The target is a bacterial DinB-like domain-containing protein: MKTRVNFLRELLIQAYEGSRWHSFKAAIKGLTPDEALWRPPGGYRGFRWADGSILRIIFHLGADKIVQIATAFGEGAIDWTAMEHRFKAMGGDLEAALQIAQEGHEAALDALAPLSDDDLGVERPYWGGGRMSTGDLFLMLAEHDFYHAGQIQYIRGLYAAQKEASA

The starting design is a 68-residue minibinder: DDDDDVSSEIESEERGKELFSLLKFALDGLFRQLDRAFRGEPDIDDFFFYFFLFQFVMREIREWLYNP

Folding the sequences together gives this model.
């Protein structure tokens, strides 16, 4: 049975590139390096991986999938420290972040592809020492793309408004 | 028995397609409301409609993933 696996595959694709409104690829359409580096005024006081910029969101979106898949399926051979070093070695720029985003998307699809619906109940290692069901893992990865697509669109709205006020 | 299995799988697939359609509709609605807000044309009633629809649909998807 692959009815639920196929749903999750289509949802991952939808979240990454399937909609002009709510997908990651739509959110970054026409994004320039200057806009990607822009940080909304007021400073950022959130997650350690973030600095308020779209650049860090794109990197995180891709790196999270790589790390989660490696943890759940690959004995945790790739961790956040490794991804930060790799990003830096690649130049730490928009092009590098977009490559990591694409690689993360492909890693999620590749891990899902051989599974059956019966596999979705299997609990797997999750970062931080926890465990998560296979179905919830892939659902979360798709939700994560929708979430960050919304964040990116919001920051781009702020950027556009800031530039207009400065003109 | 075989007919029951096929019928149950068809119903499950149809439910999955329905939930996927509703999710896309809710997400499209939410993202359009974000765009409308930056154009100075927010519609708070529509935002809450799509927000609650999204929350409802996500709950239904999670239940469907593990229930035949």
């Amino acid at each position: 049975m692959k009815t639920r696996v196929n749903f999750l595959r289509e949802l991952l694709i939808q979240a990454y590139e399937g909609s002009r409104w709510h997908s990651f690829k739509a959110a970054i359409k026409g994004l320039t390096p200057d806009e990607a580096l822009w940080r909304p005024p007021g400073g950022y006081r959130g997650f350690r991986w973030a600095d308020g910029s779209i650049l860090r969101i794109i990197f995180h979106l891709g790196a999270d999938k790589i790390v989660q898949i490696a943890t759940a399926f690959g004995e945790g051979a790739i961790d956040w420290t490794a991804m930060e070093h790799r990003f830096k070695a690649m130049g730490g720029d928009l092009e590098a972040a977009l490559q990591i985003a694409q690689e993360g998307h492909e890693a999620a699809l590749d891990a899902l592809a051989p599974l059956s619906d019966d596999d979705l109940g299997v609990e797997r290692p999750y970062w931080g020492g926890g465990r998560m069901s296979t179905g919830d893992l892939f659902l979360m990865l798709a939700e994560h793309d929708f979430y960050h697509a919304g964040q990116i669109q919001y920051i781009r709205g702020l950027y556009a408004a800031q530039k207009e006020a400065s003109a | 028995d075989d007919d029951d299995d096929v019928s149950s799988e068809i119903e499950s697939e149809e439910r999955g397609k329905e939930l996927f359609s509703l999710l896309k509709f809710a997400l499209d609605g939410l993202f359009r409301q974000l765009d409308r807000a930056f154009r100075g044309e927010p519609d708070i009633d529509d935002f809450f409609f799509y927000f609650f629809l999204f929350q409802f649909v996500m709950r239904e998807i999670r239940e469907w993933l593990y229930n035949p």

The site is largely helical. Binder helix 1 runs from the target's N-terminal helix, past a loop bearing Trp21 and His22, to target Tyr154. Helix 2 covers target Arg4, Phe7, Leu139 and the acidic Asp136 and Glu143. All structures and binding outcomes here are computed predictions, not measurements.

## Step 1: Helix 1 and the tail

In p.Leu27Met/p.Phe31Leu/p.Phe38Leu/p.Pro68Asn, the first three original residues cover the target from Trp21 and His22 across to Leu158, while Pro68 grazes target Arg4. Predicted affinity is far lower, with no reliable pose. Lost aromatic packing may contribute, but no substitution is isolated.

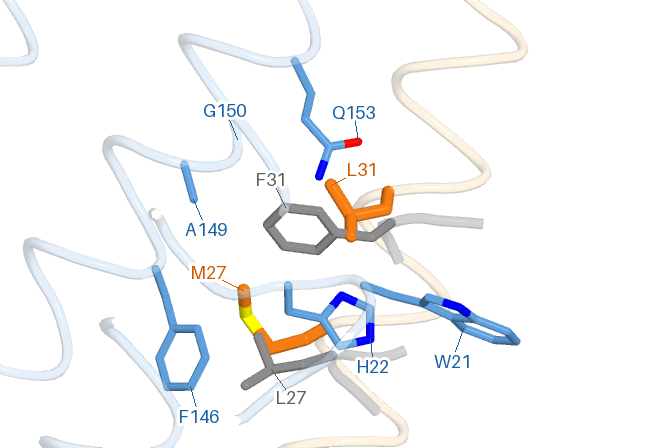
Binder p.Phe31Leu/p.Leu27Met is shown near target Trp21, His22 and Phe146, with old side chains gray, new ones orange and target residues blue. Here and below, any dashes link polar atoms that lie close in one sampled model; some don't hold up in repeat predictions, and the text doesn't count them.

## Step 2: Position 58

The substitution p.Met58Ile replaces a side chain lying against target Leu139 and Glu143. It is expected to hurt greatly. The binder cannot be placed reliably, so contacts offer no explanation.

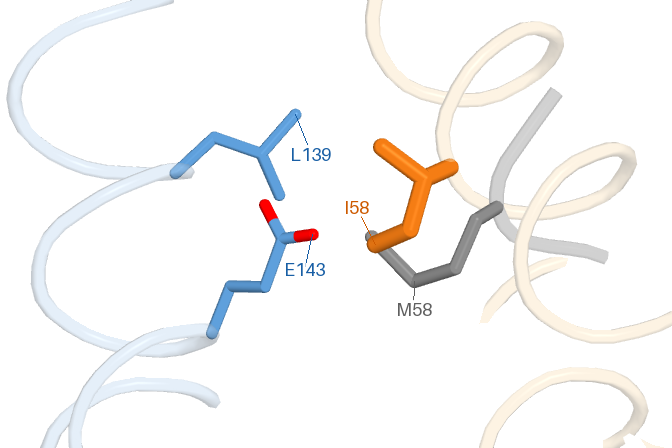
Binder p.Met58Ile is shown beside target Leu139 and Glu143.

## Step 3: Position 61

With p.Ile61Gly, the change falls on a residue touching target Phe7 and Leu139. The variant is predicted to bind far more weakly, and its pose is uncertain. Glycine probably leaves a hydrophobic gap and loosens the helix.

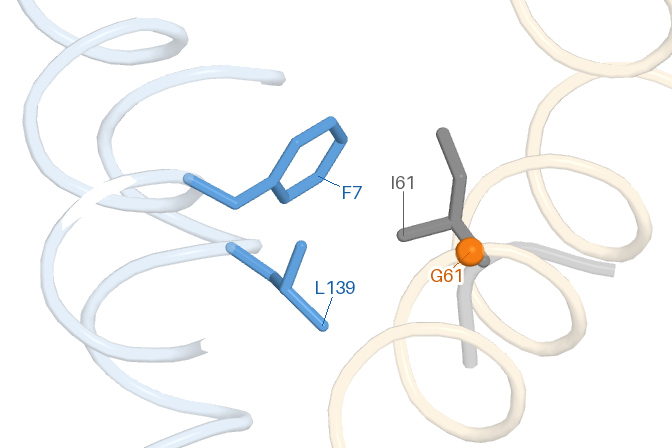
Target Phe7 and Leu139 appear with binder p.Ile61Gly.

## Step 4: Positions 34, 38 and 61

Before p.Leu34Lys/p.Phe38His/p.Ile61Val, the first two residues meet target Tyr154, and the third meets target Phe7 and Leu139. Modelled affinity falls steeply. No dependable complex emerges, perhaps because polar groups suit the Tyr154 patch poorly.

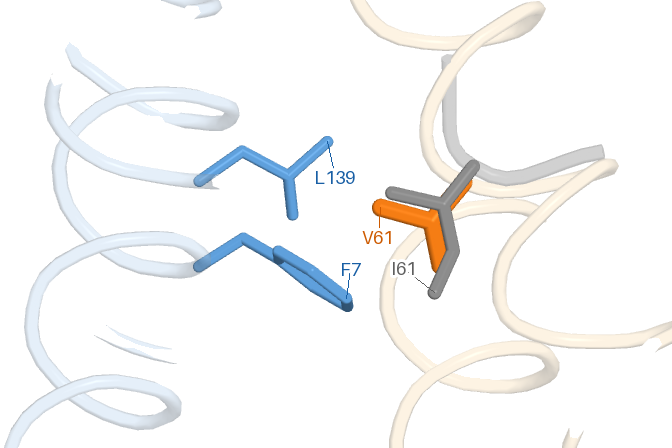
Binder p.Ile61Val is drawn with target Phe7 and Leu139.

## Step 5: Positions 20, 38 and 67

In p.Phe20Met/p.Phe38Val/p.Asn67Ser, the outgoing rings cover the patches around target Phe7 and Tyr154, and Asn67 makes a backbone hydrogen bond with target Arg4. The variant is predicted to bind more tightly and replaces the starting design as the reference. Binder Met20 and Val38 retain most of the packing, while Ser67 adds a hydrogen bond to target Arg4, one possible source of the gain.

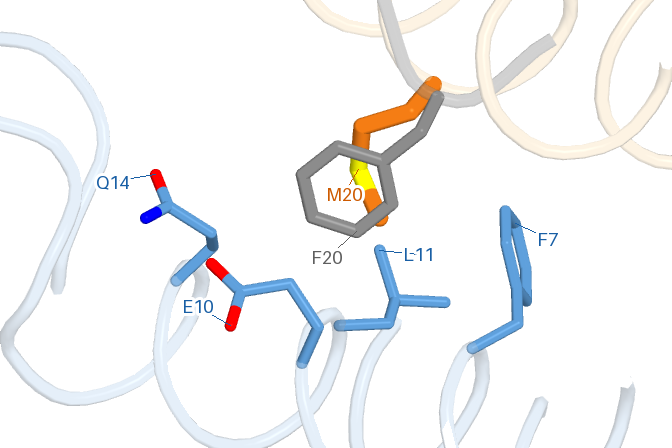
Binder p.Phe20Met is shown among target Phe7, Glu10, Leu11 and Gln14.

## Step 6: Position 64

The substitution p.Trp64Tyr exchanges a ring resting on target Thr3, Arg4 and Phe7. Predicted affinity is essentially unchanged, and the reference stands. Tyrosine keeps the Arg4 and Phe7 contacts, suggesting that a smaller ring suffices.

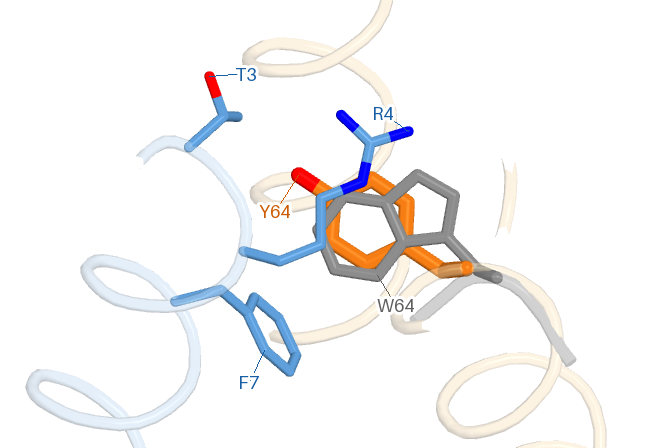
Target Thr3, Arg4 and Phe7 appear with binder p.Trp64Tyr.

## Step 7: Position 16 and the C-terminal end

Next comes p.Gly16Leu/p.Leu65Glu/p.Tyr66His/p.Ser67Gln. Binder Gly16 skims target Phe7, Leu65 and Ser67 engage target Arg4, and Tyr66 hydrogen-bonds to target Ser133 and Asp136. The set is expected to hurt severely and gives no trustworthy pose. Burying a charge at 65 or losing tyrosine's bonds could be responsible.

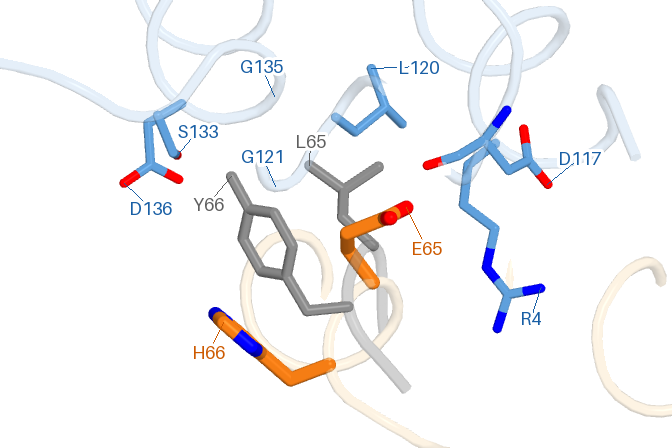
Binder p.Tyr66His/p.Leu65Glu is overlaid on the earlier pose, near target Arg4, Ser133 and Asp136.

## Step 8: Position 24

The lysine replaced in p.Lys24Phe leans on target Gln14. Predicted affinity is higher, making this the reference. Phenylalanine keeps that contact and reaches target His22 and Phe146, whose rings probably favor a nonpolar neighbor over a charged one.

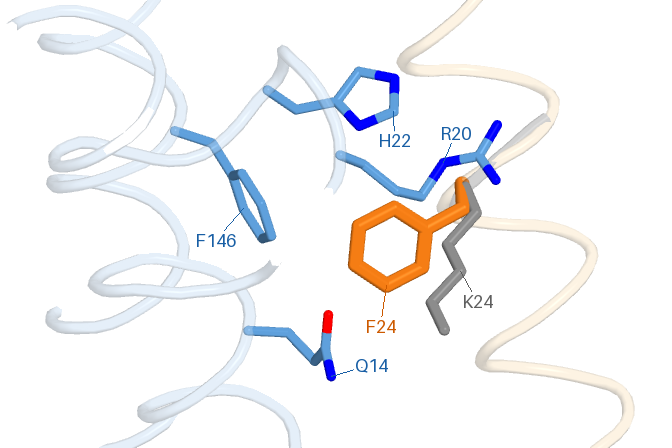
Binder p.Lys24Phe is shown with target Gln14, Arg20, His22 and Phe146.

## Step 9: Position 64 revisited

On this reference, p.Trp64Tyr again replaces the ring over target Thr3, Arg4 and Phe7. It is expected neither to help nor to hurt, and is not retained. The Thr3 contact again disappears at no apparent cost.

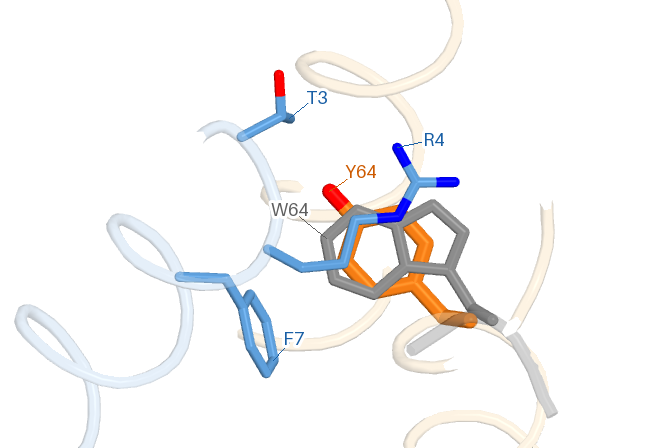
Binder p.Trp64Tyr is drawn beside target Thr3, Arg4 and Phe7.

## Step 10: Positions 9, 34, 62 and 64

The residues altered by p.Glu9Lys/p.Leu34Phe/p.Arg62Phe/p.Trp64His touch the target around Met1, Tyr154, Leu139 and Phe7, respectively. Much weaker binding is predicted. Without a reliable pose, the cause remains unresolved.

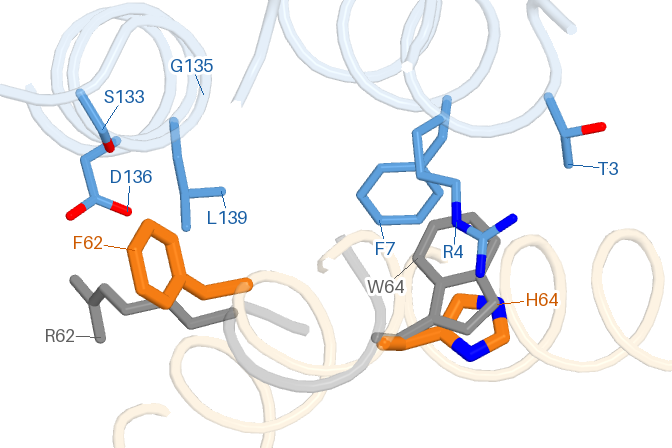
Binder p.Arg62Phe/p.Trp64His is overlaid on the earlier pose, near target Arg4, Phe7, Asp136 and Leu139.

## Step 11: Along helix 1

In p.Gly16Asn/p.Leu27Asp/p.Phe31Ile/p.Arg32Ser, the glycine lies near target Phe7, and the other original residues cover target Trp21, His22 and the adjoining helix. Computed affinity is far lower, with no convincing placement. Aspartate beside target Phe146 and loss of the binder's ring are both plausible causes.

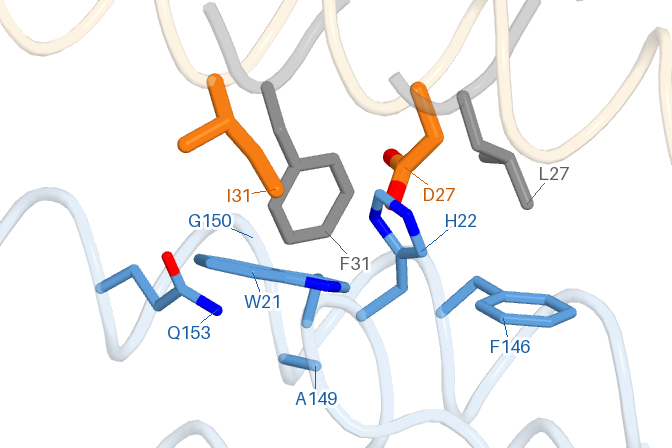
Target Trp21, His22 and Phe146 appear with binder p.Phe31Ile/p.Leu27Asp.

## Step 12: Positions 12, 37 and 58

Before p.Ser12Asp/p.Ala37Ser/p.Met58Tyr, serine hydrogen-bonds to target Arg4, alanine brushes target Tyr154, and methionine meets target Leu139 and Glu143. Predicted binding is comparable, so the reference stays. Binder Tyr58 keeps methionine's partners, and Asp12 forms a salt bridge with target Arg4, whose benefit may be offset by desolvation or contacts lost elsewhere.

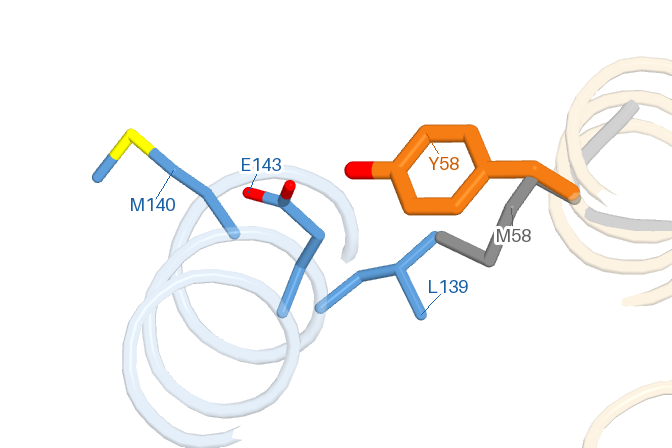
Binder p.Met58Tyr is shown with target Leu139, Met140 and Glu143.

## Step 13: Positions 31, 38 and 68

The next variant is p.Phe31Ile/p.Val38Leu/p.Pro68Trp. Binder Phe31 nestles among target Trp21, His22, Ala149, Gly150 and Gln153, while the valine meets target Tyr154 and the proline grazes target Arg4. The variant is predicted to bind far more weakly. Binder Leu38 and Trp68 gain contacts, but Ile31 scarcely reaches its neighbors, pointing to the missing ring as the likeliest cause.

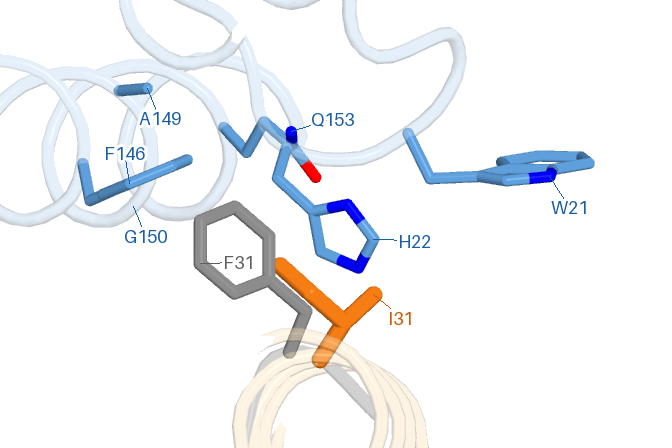
Binder p.Phe31Ile is drawn among target Trp21, His22, Ala149, Gly150 and Gln153.

## Step 14: Positions 12, 20, 27 and 65

In p.Ser12Gln/p.Met20Gln/p.Leu27Trp/p.Leu65Met, the original Ser12 and Leu65 contact target Arg4, Met20 covers target Phe7 and Leu11, and Leu27 meets target His22 and Phe146. The combination is expected to hurt. Binder Gln20 leaves its patch for target Trp21, and although Trp27 gains a hydrogen bond, binder Phe24, Asp28 and Phe31 lose loop contacts, possibly through crowding.

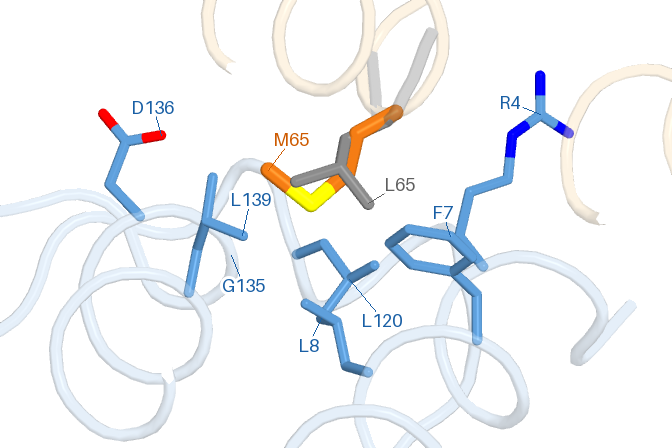
Target Arg4, Leu8, Leu120 and Gly135 appear with binder p.Leu65Met.

## Step 15: Position 58 revisited

The substitution p.Met58Ile returns, with methionine still against target Leu139 and Glu143. This time predicted affinity holds level, and the reference is kept. Isoleucine touches the same residues. The contrast with step 2 suggests that the intervening substitutions make the interface more tolerant.

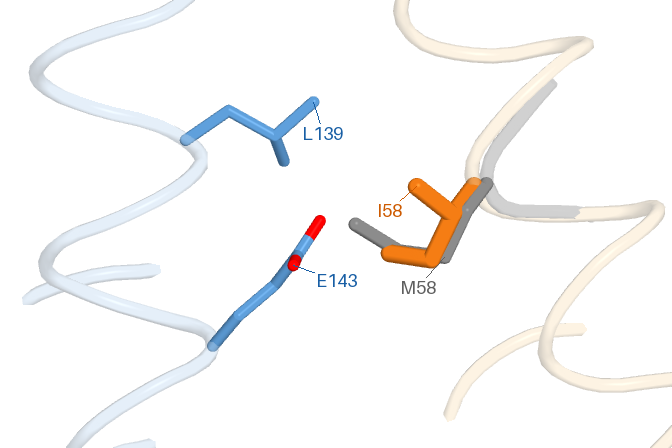
Binder p.Met58Ile is drawn with target Leu139 and Glu143.

## Step 16: Position 12 and helix 2

Before p.Ser12Ala/p.Phe54Tyr/p.Met58Ile/p.Trp64Tyr, the serine and tryptophan engage target Arg4, while the other two touch target Glu143. Tighter binding is predicted, and all four enter the reference. Binder Ala12 trades its Arg4 bond for packing against target Thr3, and Tyr54 hydrogen-bonds to target Glu143. Since the substitutions at 58 and 64 are individually neutral, the new hydroxyl or helix-favoring alanine may be responsible, though neither is tested alone.

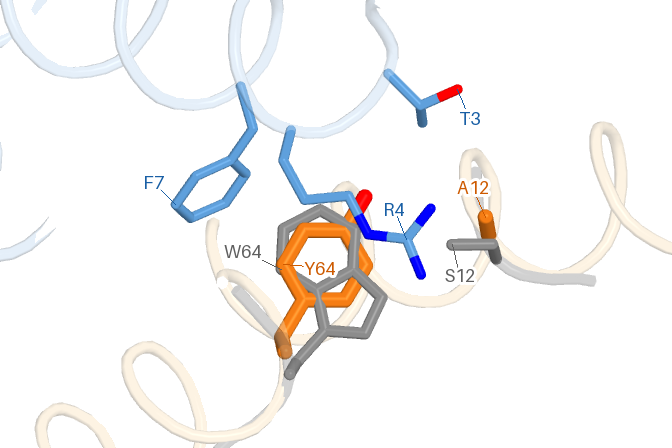
Binder p.Trp64Tyr/p.Ser12Ala is shown near target Thr3, Arg4 and Phe7.

## Step 17: Positions 16, 24, 38 and 64

In p.Gly16Ala/p.Phe24Lys/p.Val38Phe/p.Tyr64Phe, the outgoing glycine and tyrosine adjoin target Phe7, the valine meets target Tyr154, and Phe24 spans target Gln14, Arg20, His22 and Phe146. Modelled affinity is lower. The other positions keep or gain packing, but Lys24 only brushes target His22, so reversing step 8 probably explains the decline.

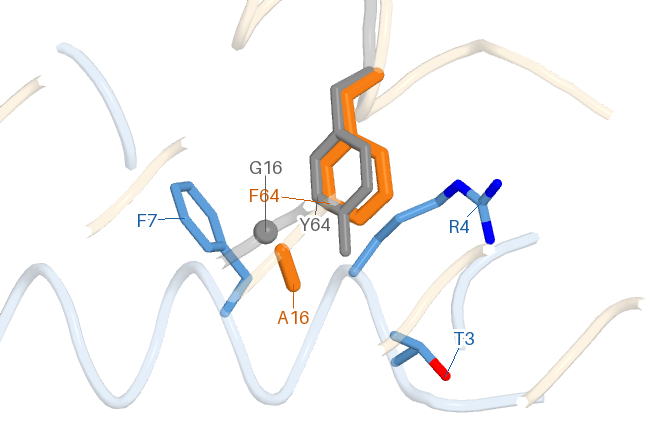
Target Thr3, Arg4 and Phe7 appear with binder p.Tyr64Phe/p.Gly16Ala.

## Step 18: Position 24 revisited

The substitution p.Phe24Leu replaces that same ring spanning target Gln14, Arg20, His22 and Phe146. Predicted affinity is about the same, leaving the reference in place. Leucine retains only the Phe146 contact, suggesting that nonpolar packing there matters more than aromaticity.

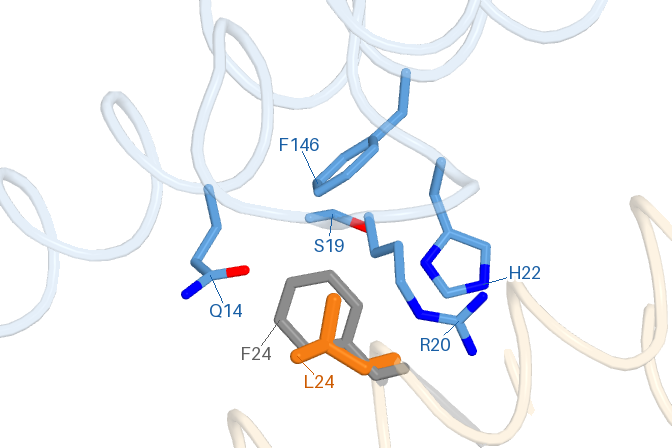
Binder p.Phe24Leu is shown with target Gln14, Arg20, His22 and Phe146.

## What the target wants from a binder

The best design, from step 16, also carries the substitutions of steps 5 and 8 and is predicted to bind far more tightly than the start: DDDDDVSSEIEAEERGKELMSLLFFALDGLFRQLDRAVRGEPDIDDFFFYFFLYQFVIREIREYLYSP

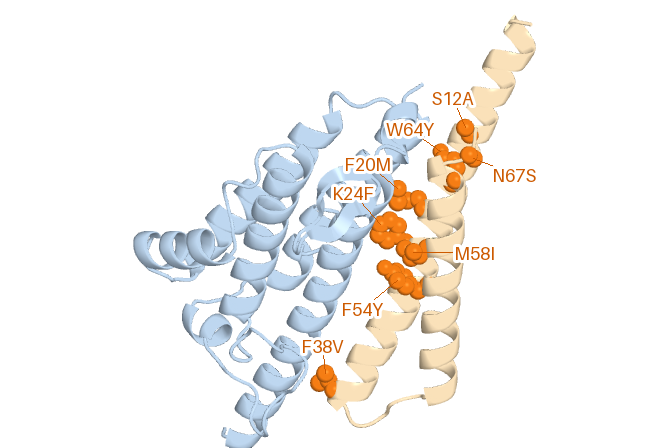
The final complex shows the target in pale blue, the binder in pale orange and side chains differing from the start as orange spheres.

On binder helix 1, the predictions favor a nonpolar face: Met20 on target Phe7 and Leu11, phenylalanine or leucine at 24 and leucine at 27 against target Phe146, and Phe31 between the target's Trp21 loop and the helix around Gly150. Binder Leu34 and Val38 extend this face.

On helix 2, they favor Ile61 across target Phe7 and Leu139, an aromatic residue at 64 and leucine at 65. Polar contacts border this packing: binder Tyr54 with target Glu143, binder Arg62 and Tyr66 with target Asp136, and the tail's Ser67 with target Arg4. Position 58 accepts several bulky side chains in the later designs, although isoleucine is poorly tolerated in the starting one.

The predictions argue most directly against glycine at 61 and lysine at 24. Less certainly, because the evidence comes from grouped substitutions, they disfavor aliphatic replacements for Phe31, a polar residue at 20, extra bulk at 27, and charges at 27, 34 or 65.